Designing a minibinder for a SnoaL-like protein

The target is a SnoaL-like domain-containing protein from Rachicladosporium.

Target sequence: MSSLAAQKATVSDFIDYFTNWQLDAVAGLCAPGFIRNQQPSSSLGESEETAEVMLARLQGMGAIFTTPLNYGTKNFVHDGEAHKSSFEFVINADTKLGPLELQGVMMQTFTEDGKKVTRVDEFLDSKALEAFMAKVTAAMAGGEKEA

Starting minibinder: MTREERLELLEAYLKVLARVEKGIRDVKAAPEITDADRKALAQLETVVARFKDAAADFLADPDDDALFRSLNRQAHNLIFLLPKYEKMFKAYRR

Predicted complex (target, then binder):
């Protein structure tokens, strides 16, 4: 299997594991030194996080969402020479706090053999994310309004 | 967002912090703490310290948008990591 073919398979596996909330499987696709960078930094602040931190945050989000997620993807671009792939995504999640629609673009960088992800750059709708985070904060600050 | 609305949001963040600080006290009061939990507690205390610094800076100038964004980022770090630490807190809860 060529490195490009492996890279495309890794993208497909990442999407499948994330959609089905198989976070241990997602961890298995992360290369040593993996970095996730969420953008735009002008709204979300600058933050690069390790795979360990990313997975802990996703585990926390799993407590809030109804899973598996509705994770739509389209407009794939694969560059085997650069070891990069990108795609557009839309998350539609039902949550205890109402629906969340979060759109963005995912860019992944891969090992030379295409089998592991070394970096995720994720540009997302920060307005939608911040509005949702305000609801999460209010719920947590109010404690157990509902059992 | 008005200054009043920003301060109300900070109040909400401080309630979340109070939950975290109670959890930290429970762990520290335990007679025995695993090495893994001791390391996790130290990391959590770093997150708490960063949030408190951002909150203090914001309170000095609540109209400064950059300070408000920094406050929000540190609060979100605390909030999104809370479920991981709540598992630890449960193990030591009095």
């Amino acid at each position: 299997m060529s490195s490009l073919a492996a890279q495309k398979a890794t993208v497909s596996d990442f999407i499948d594991y994330f959609t089905n909330w198989q976070l241990d499987a997602v961890a298995g696709l992360c290369a040593p030194g993996f970095i996730r960078n969420q953008q735009p930094s002008s709204s979300l602040g600058e933050s690069e996080e390790t795979a360990e931190v990313m997975l802990a945050r996703l585990q926390g989000m799993g407590a809030i969402f109804t899973t598996p997620l509705n994770y739509g993807t389209k407009n794939f671009v694969h560059d085997g020479e650069a070891h990069k792939s990108s795609f557009e995504f839309v998350i539609n999640a039902d949550t205890k706090l109402g629906p969340l629609e979060l759109q963005g673009v995912m860019m992944q960088t891969f090992t030379e053999d295409g089998k592991k992800v070394t970096r995720v750059d994720e540009f997302l709708d920060s307005k939608a994310l911040e509005a949702f985070m305000a609801k999460v904060t209010a719920a947590m600050a109010g404690g157990e309004k509902e059992a | 967002m008005t200054r009043e609305e920003r301060l109300e949001l900070l109040e909400a963040y401080l309630k979340v912090l109070a939950r975290v600080e109670k959890g930290i006290r429970d762990v520290k009061a335990a007679p025995e703490i695993t090495d893994a939990d001791r390391k996790a507690l130290a990391q959590l205390e770093t997150v708490v310290a960063r949030f408190k610094d951002a909150a203090a800076d914001f309170l000095a100038d609540p109209d400064d948008d950059a300070l408000f964004r920094s406050l929000n980022r540190q609060a979100h770090n605390l909030i999104f990591l809370l479920p991981k630490y709540e598992k630890m807190f449960k193990a030591y809860r009095r």

Every structure and every effect described here is predicted by computer rather than measured.

The starting design is the baseline for the first variant, which carries the replacements L9K and I79E. L9 in the binder's first helix only grazes target T137, while I79 in its third helix packs against target T137 and M140. The calculation disfavors the pair and finds no reliable bound arrangement. A carboxylate beside methionine may be costly to strip of water, although the new lysine could also contribute.

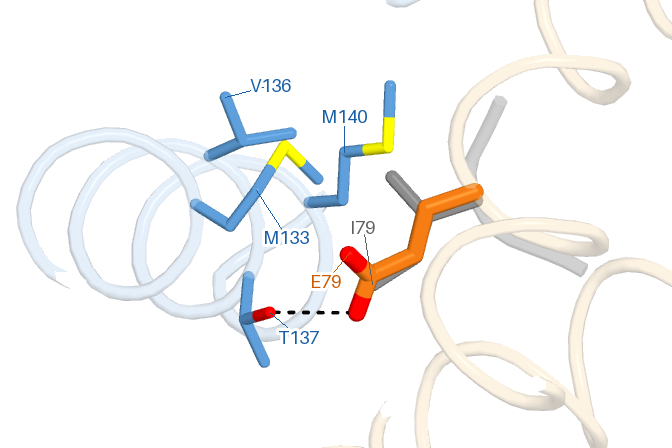
I79E near target M133, V136, T137 and M140, with the old side chain gray, the new one orange and the target blue. Each close-up shows one of several predicted models, with close polar atoms joined by dashes; the text follows the consensus of the predictions, so the two can differ.

The next variant combines H76L and F80K. Binder H76 rests on target M133, and F80 lies against target R57, M61 and M133. This variant is disfavored, and its placement is uncertain. Lysine would bring a positive charge between methionines and close to an arginine, a plausible penalty that cannot be separated from the loss of histidine.

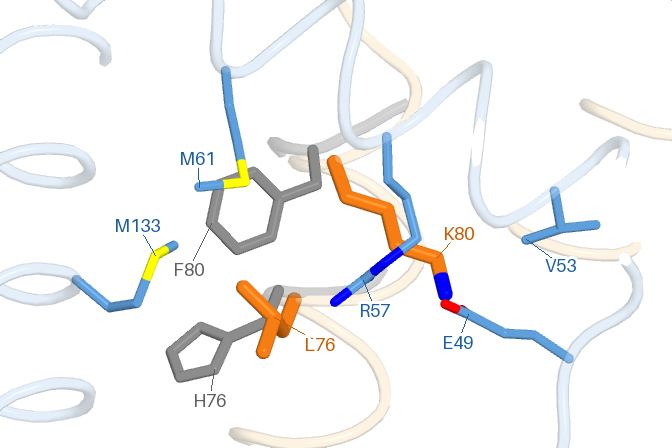
F80K and H76L, overlaid on the earlier design's pose, with target E49, V53, R57, M61 and M133.

I79L and F80Y alter the neighboring binder residues that cover target T137 and M140, and R57, M61 and M133, respectively. The calculation disfavors them. No dependable pose emerges to show why, though leucine branches differently from isoleucine and tyrosine adds a hydroxyl near nonpolar groups.

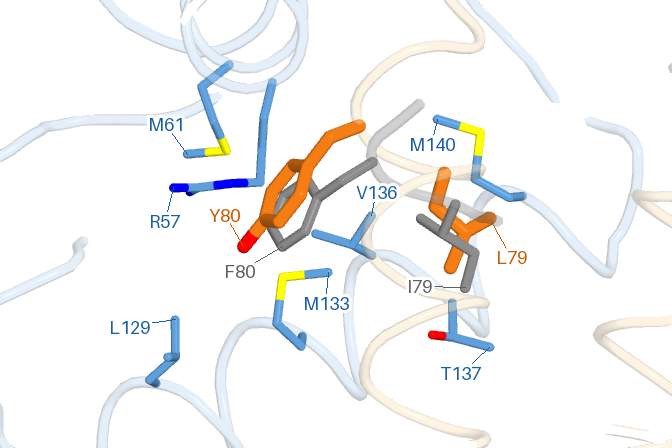
F80Y and I79L among target R57, M61, L129, M133, V136, T137 and M140.

Y13V shortens a first-helix residue that touches target T137, while I79M puts a flexible chain in place of the isoleucine on target T137 and M140. The variant is neither favored nor disfavored, and the baseline stays. Both new residues are hydrophobic, which may make them tolerable, but their contacts cannot be assigned with confidence.

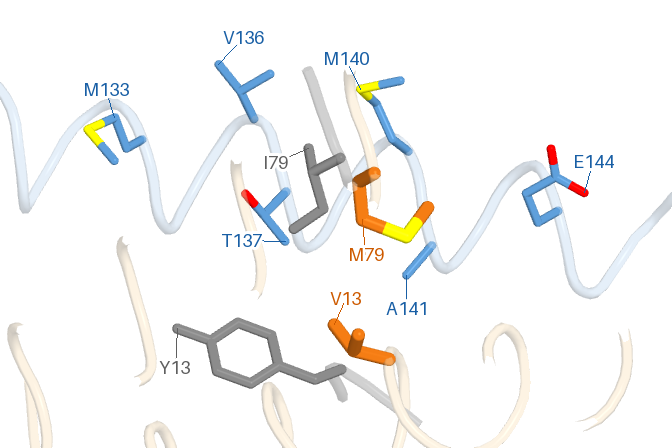
I79M and Y13V near target M133, V136, T137, M140, A141 and E144.

Another variant pairs R73A with I79F. Binder R73 donates a hydrogen bond to the backbone of target loop residue E46, and I79 meets target T137 and M140. The pair is disfavored by the calculation, with no clear docking position. Alanine cannot supply the arginine's hydrogen bond, and a rigid ring may fit poorly at 79.

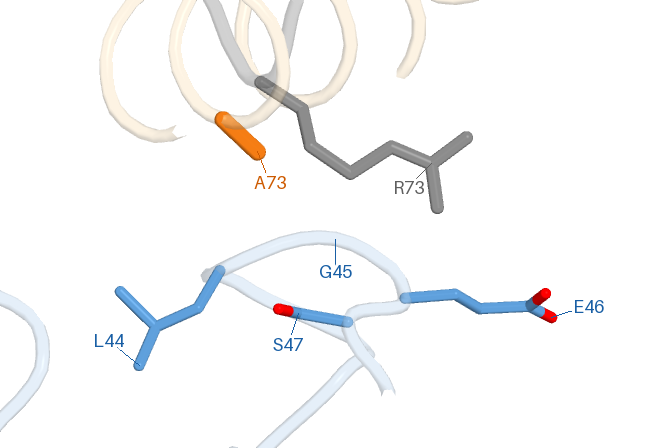
R73A beside target L44, G45, E46 and S47.

Y13F removes the hydroxyl from the binder ring on target T137, and L82H replaces a leucine on target M140. The calculation shows no real preference, so neither is kept. Both new rings maintain the old contacts, and binder R69 now touches target G45. The tyrosine hydroxyl seems dispensable, and position 82 apparently accepts some polarity.

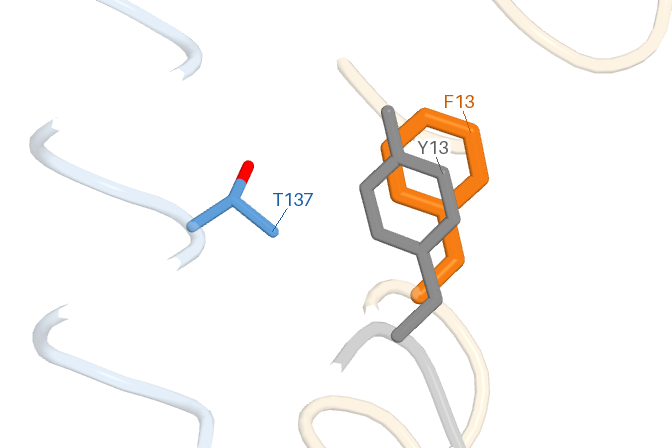
Y13F beside target T137.

A12P and F80M come next. Binder A12 lightly brushes target T137 and A141, while F80 sits against target R57, M61 and M133. The calculation favors this variant, which becomes the baseline. P12 packs on target T137, M80 keeps the phenylalanine's partners, and binder R73 hydrogen-bonds to the backbone of target L44. Flexible, nonpolar methionine may adapt well to the target's methionines. Proline adds contact, though it often strains helices, and either replacement could account for the gain.

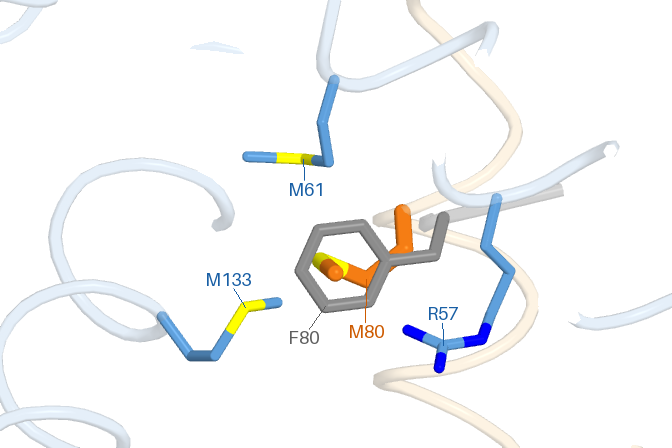
F80M with target R57, M61 and M133.

With P12 and M80 in place, Y13H changes the ring on target T137, and K90Y changes a binder lysine that only skims target A147. The result is disfavored, and the model cannot place the binder reliably. Histidine is smaller and more polar than tyrosine and may cover the threonine less well, but the lost charge at 90 could matter too.

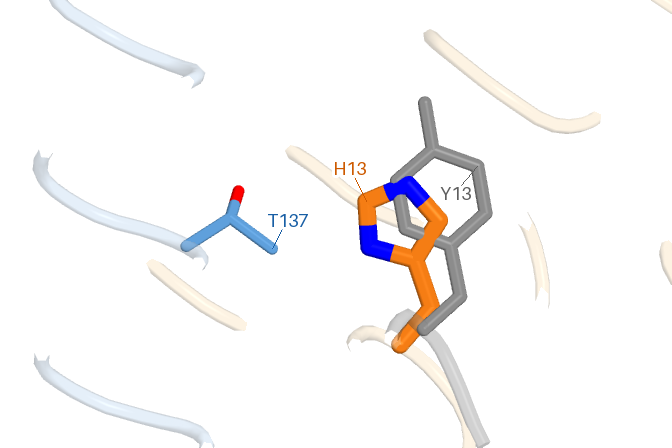
Y13H beside target T137.

R19W and L82Q both concern target M140: binder R19 hydrogen-bonds to its backbone, and L82 packs against it. The calculation strongly disfavors the combination and gives no trustworthy pose. Tryptophan probably cannot reproduce the reach and geometry of arginine's bond. Glutamine also reduces nonpolar surface, although histidine was tolerated at 82.

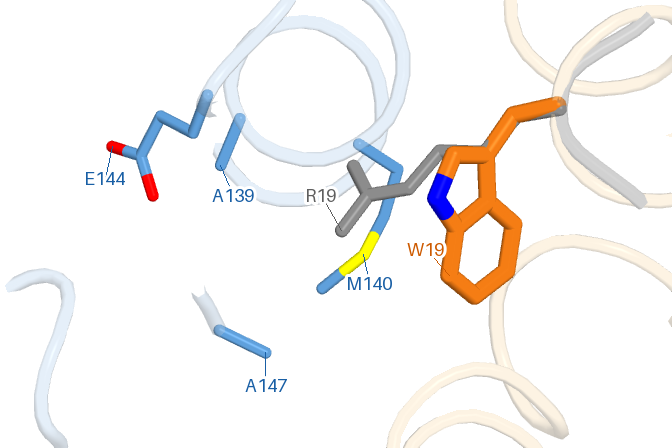
R19W, overlaid on the earlier design's pose, with target A139, M140, E144 and A147.

Y13M exchanges the ring on target T137 for a flexible chain, and E86I replaces a binder glutamate with no lasting target contact. This pair is disfavored, leaving the complex poorly defined. The contacts offer no explanation, and since valine was tolerated at 13, a simple need for a ring is doubtful.

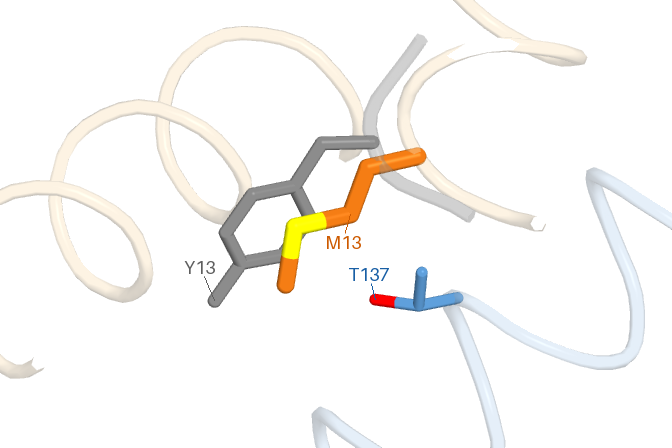
Y13M beside target T137.

In the following variant, K15E reverses the charge of a binder residue on target A141. R69K replaces an arginine that, in this baseline, packs on target S42 and hydrogen-bonds to its backbone. The calculation is essentially indifferent, and the baseline is retained. Both new residues preserve those contacts, and binder R73 gains a hydrogen bond to target S47. Position 15 probably packs through its carbon chain, while lysine can still serve as a donor at 69.

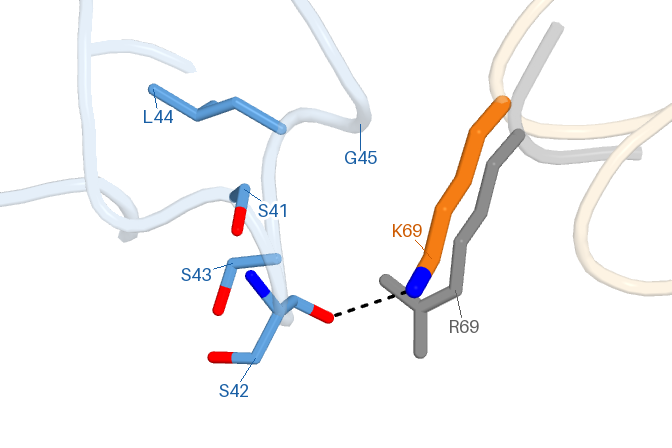
R69K along target S41, S42, S43, L44 and G45.

R19H and R73L replace arginines on different binder helices. R19 bonds to the backbone of target M140, while R73 bonds to the backbone of target L44 and rests on S47. The variant is heavily disfavored, with no credible bound structure. Histidine is much shorter than arginine and leucine has no side-chain donor, so both backbone attachments may be lost.

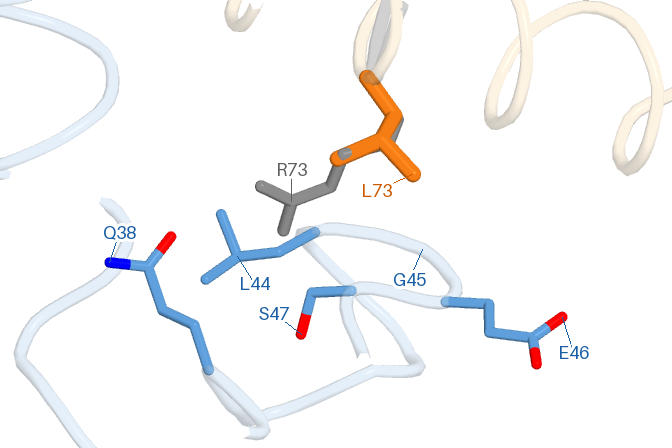
R73L, overlaid on the earlier design's pose, with target Q38, L44, G45, E46 and S47.

R73I again replaces the arginine at target L44 and S47, now alongside P83F, at a binder proline touching target G60 and M140. The calculation disfavors this by a wide margin and settles on no pose. Isoleucine cannot make the loop hydrogen bond, which may suffice to explain the result, so phenylalanine's own effect remains unknown.

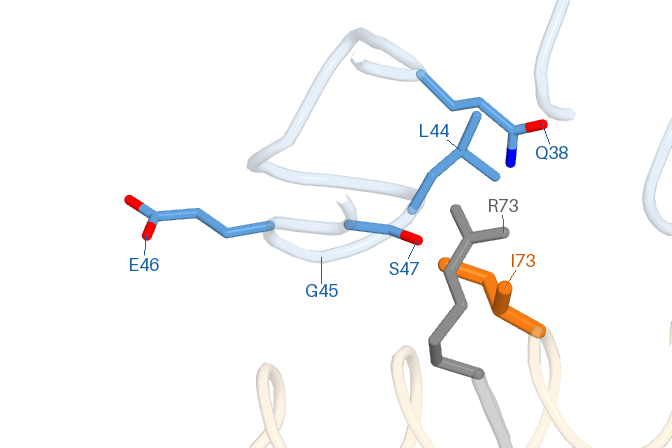
R73I with target Q38, L44, G45, E46 and S47.

R73K keeps the positive charge beside target L44 and S47, while L81Y enlarges a binder residue lying on target A56 and R57. The pair is strongly disfavored, and its binding geometry is unresolved. Lysine may lack the reach and multiple donors that the loop requires, or tyrosine may crowd the target helix.

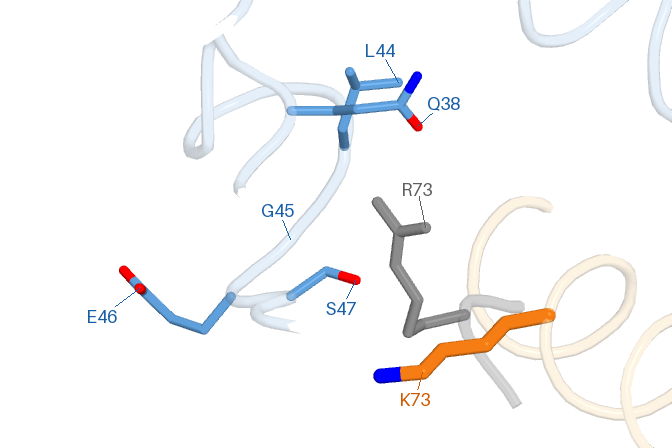
R73K with target Q38, L44, G45, E46 and S47.

I79A trims a binder residue now touching target V136, T137 and M140, and P83W enlarges the proline on target G60 and M140. The calculation rates the variant about level with the baseline, and it is not adopted. A79 retains only target M140, whereas W83 packs on target A63, I64, K96, L97 and M140 and hydrogen-bonds to the A63 backbone.

Elsewhere, binder R69 bonds to the target S41 backbone, N77 packs on target R57 and M80 reaches target G60. Binder P12 leaves target T137, and L81 leaves target A56 and R57. Gains around the tryptophan may offset the packing lost.

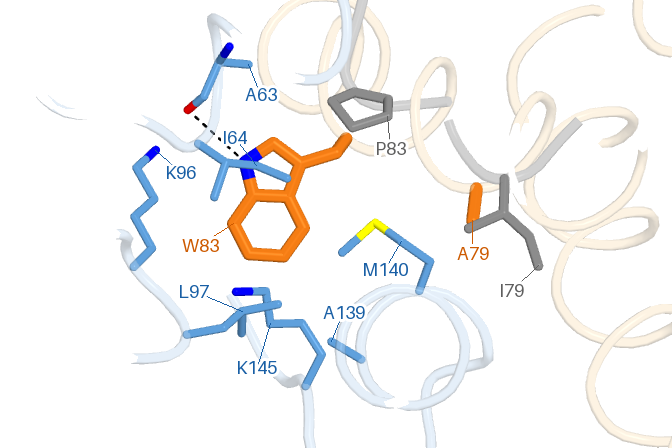
P83W and I79A with target A63, I64, K96, L97, A139, M140 and K145.

E32V replaces a binder loop residue with no steady target contact, and P83L replaces the proline on target G60 and M140. This variant is strongly favored by the calculation and becomes the baseline. V32 makes no lasting contact either, but L83 keeps the proline's partners and adds target A63 and I64. Binder R69 bonds to the target S41 backbone and M80 reaches target G60, while I79 loses target V136 and L81 loses target A56 and R57. Leucine probably fills a nonpolar patch and may steady the third helix by restoring a backbone NH, although valine's contribution is not isolated.

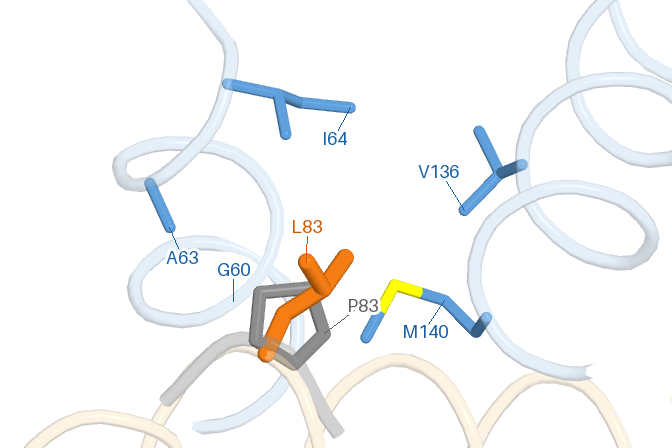
P83L with target G60, A63, I64, V136 and M140.

The best design overall therefore carries A12P, E32V, F80M and P83L. It is strongly favored over the start, and its interface is predicted with confidence.

Final minibinder: MTREERLELLEPYLKVLARVEKGIRDVKAAPVITDADRKALAQLETVVARFKDAAADFLADPDDDALFRSLNRQAHNLIMLLLKYEKMFKAYRR

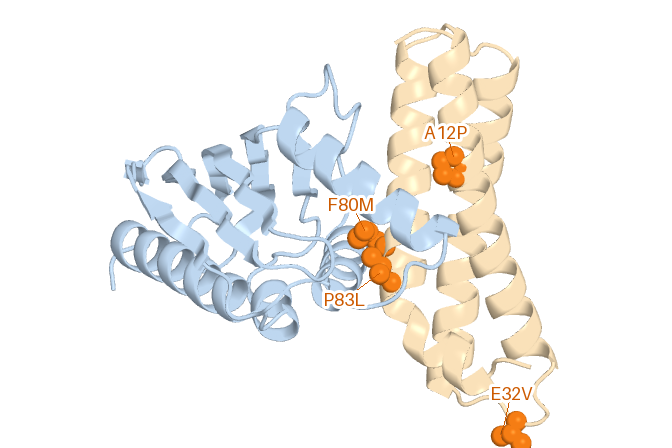
The final complex, with the target pale blue, the binder pale orange and side chains that differ from the start as orange spheres.

The predictions favor a binder that covers this target's helices with nonpolar side chains. Methionine at binder position 80 spans target R57, G60, M61 and M133, and leucine at 83 covers target G60, A63, I64 and M140. Binder P12, Y13, V16, H76, I79 and L82 extend the packing across target M133, T137, M140 and A141.

Around that core, the favored design uses polar side chains. Binder R19 bonds to the target M140 backbone and R69 to the S41 backbone. R73 bonds to the backbone of target E46 and S47 and forms a salt bridge with E49. Binder N77 and K84 hydrogen-bond to target R57 and Q59, and K90 pairs with target E146.

The predictions argue against replacing binder R19 or R73, placing charge at 79 or 80, or using tyrosine at 80. Positions 15 and 69 appear more forgiving. Because every replacement came with a partner, these preferences for individual positions remain inferences.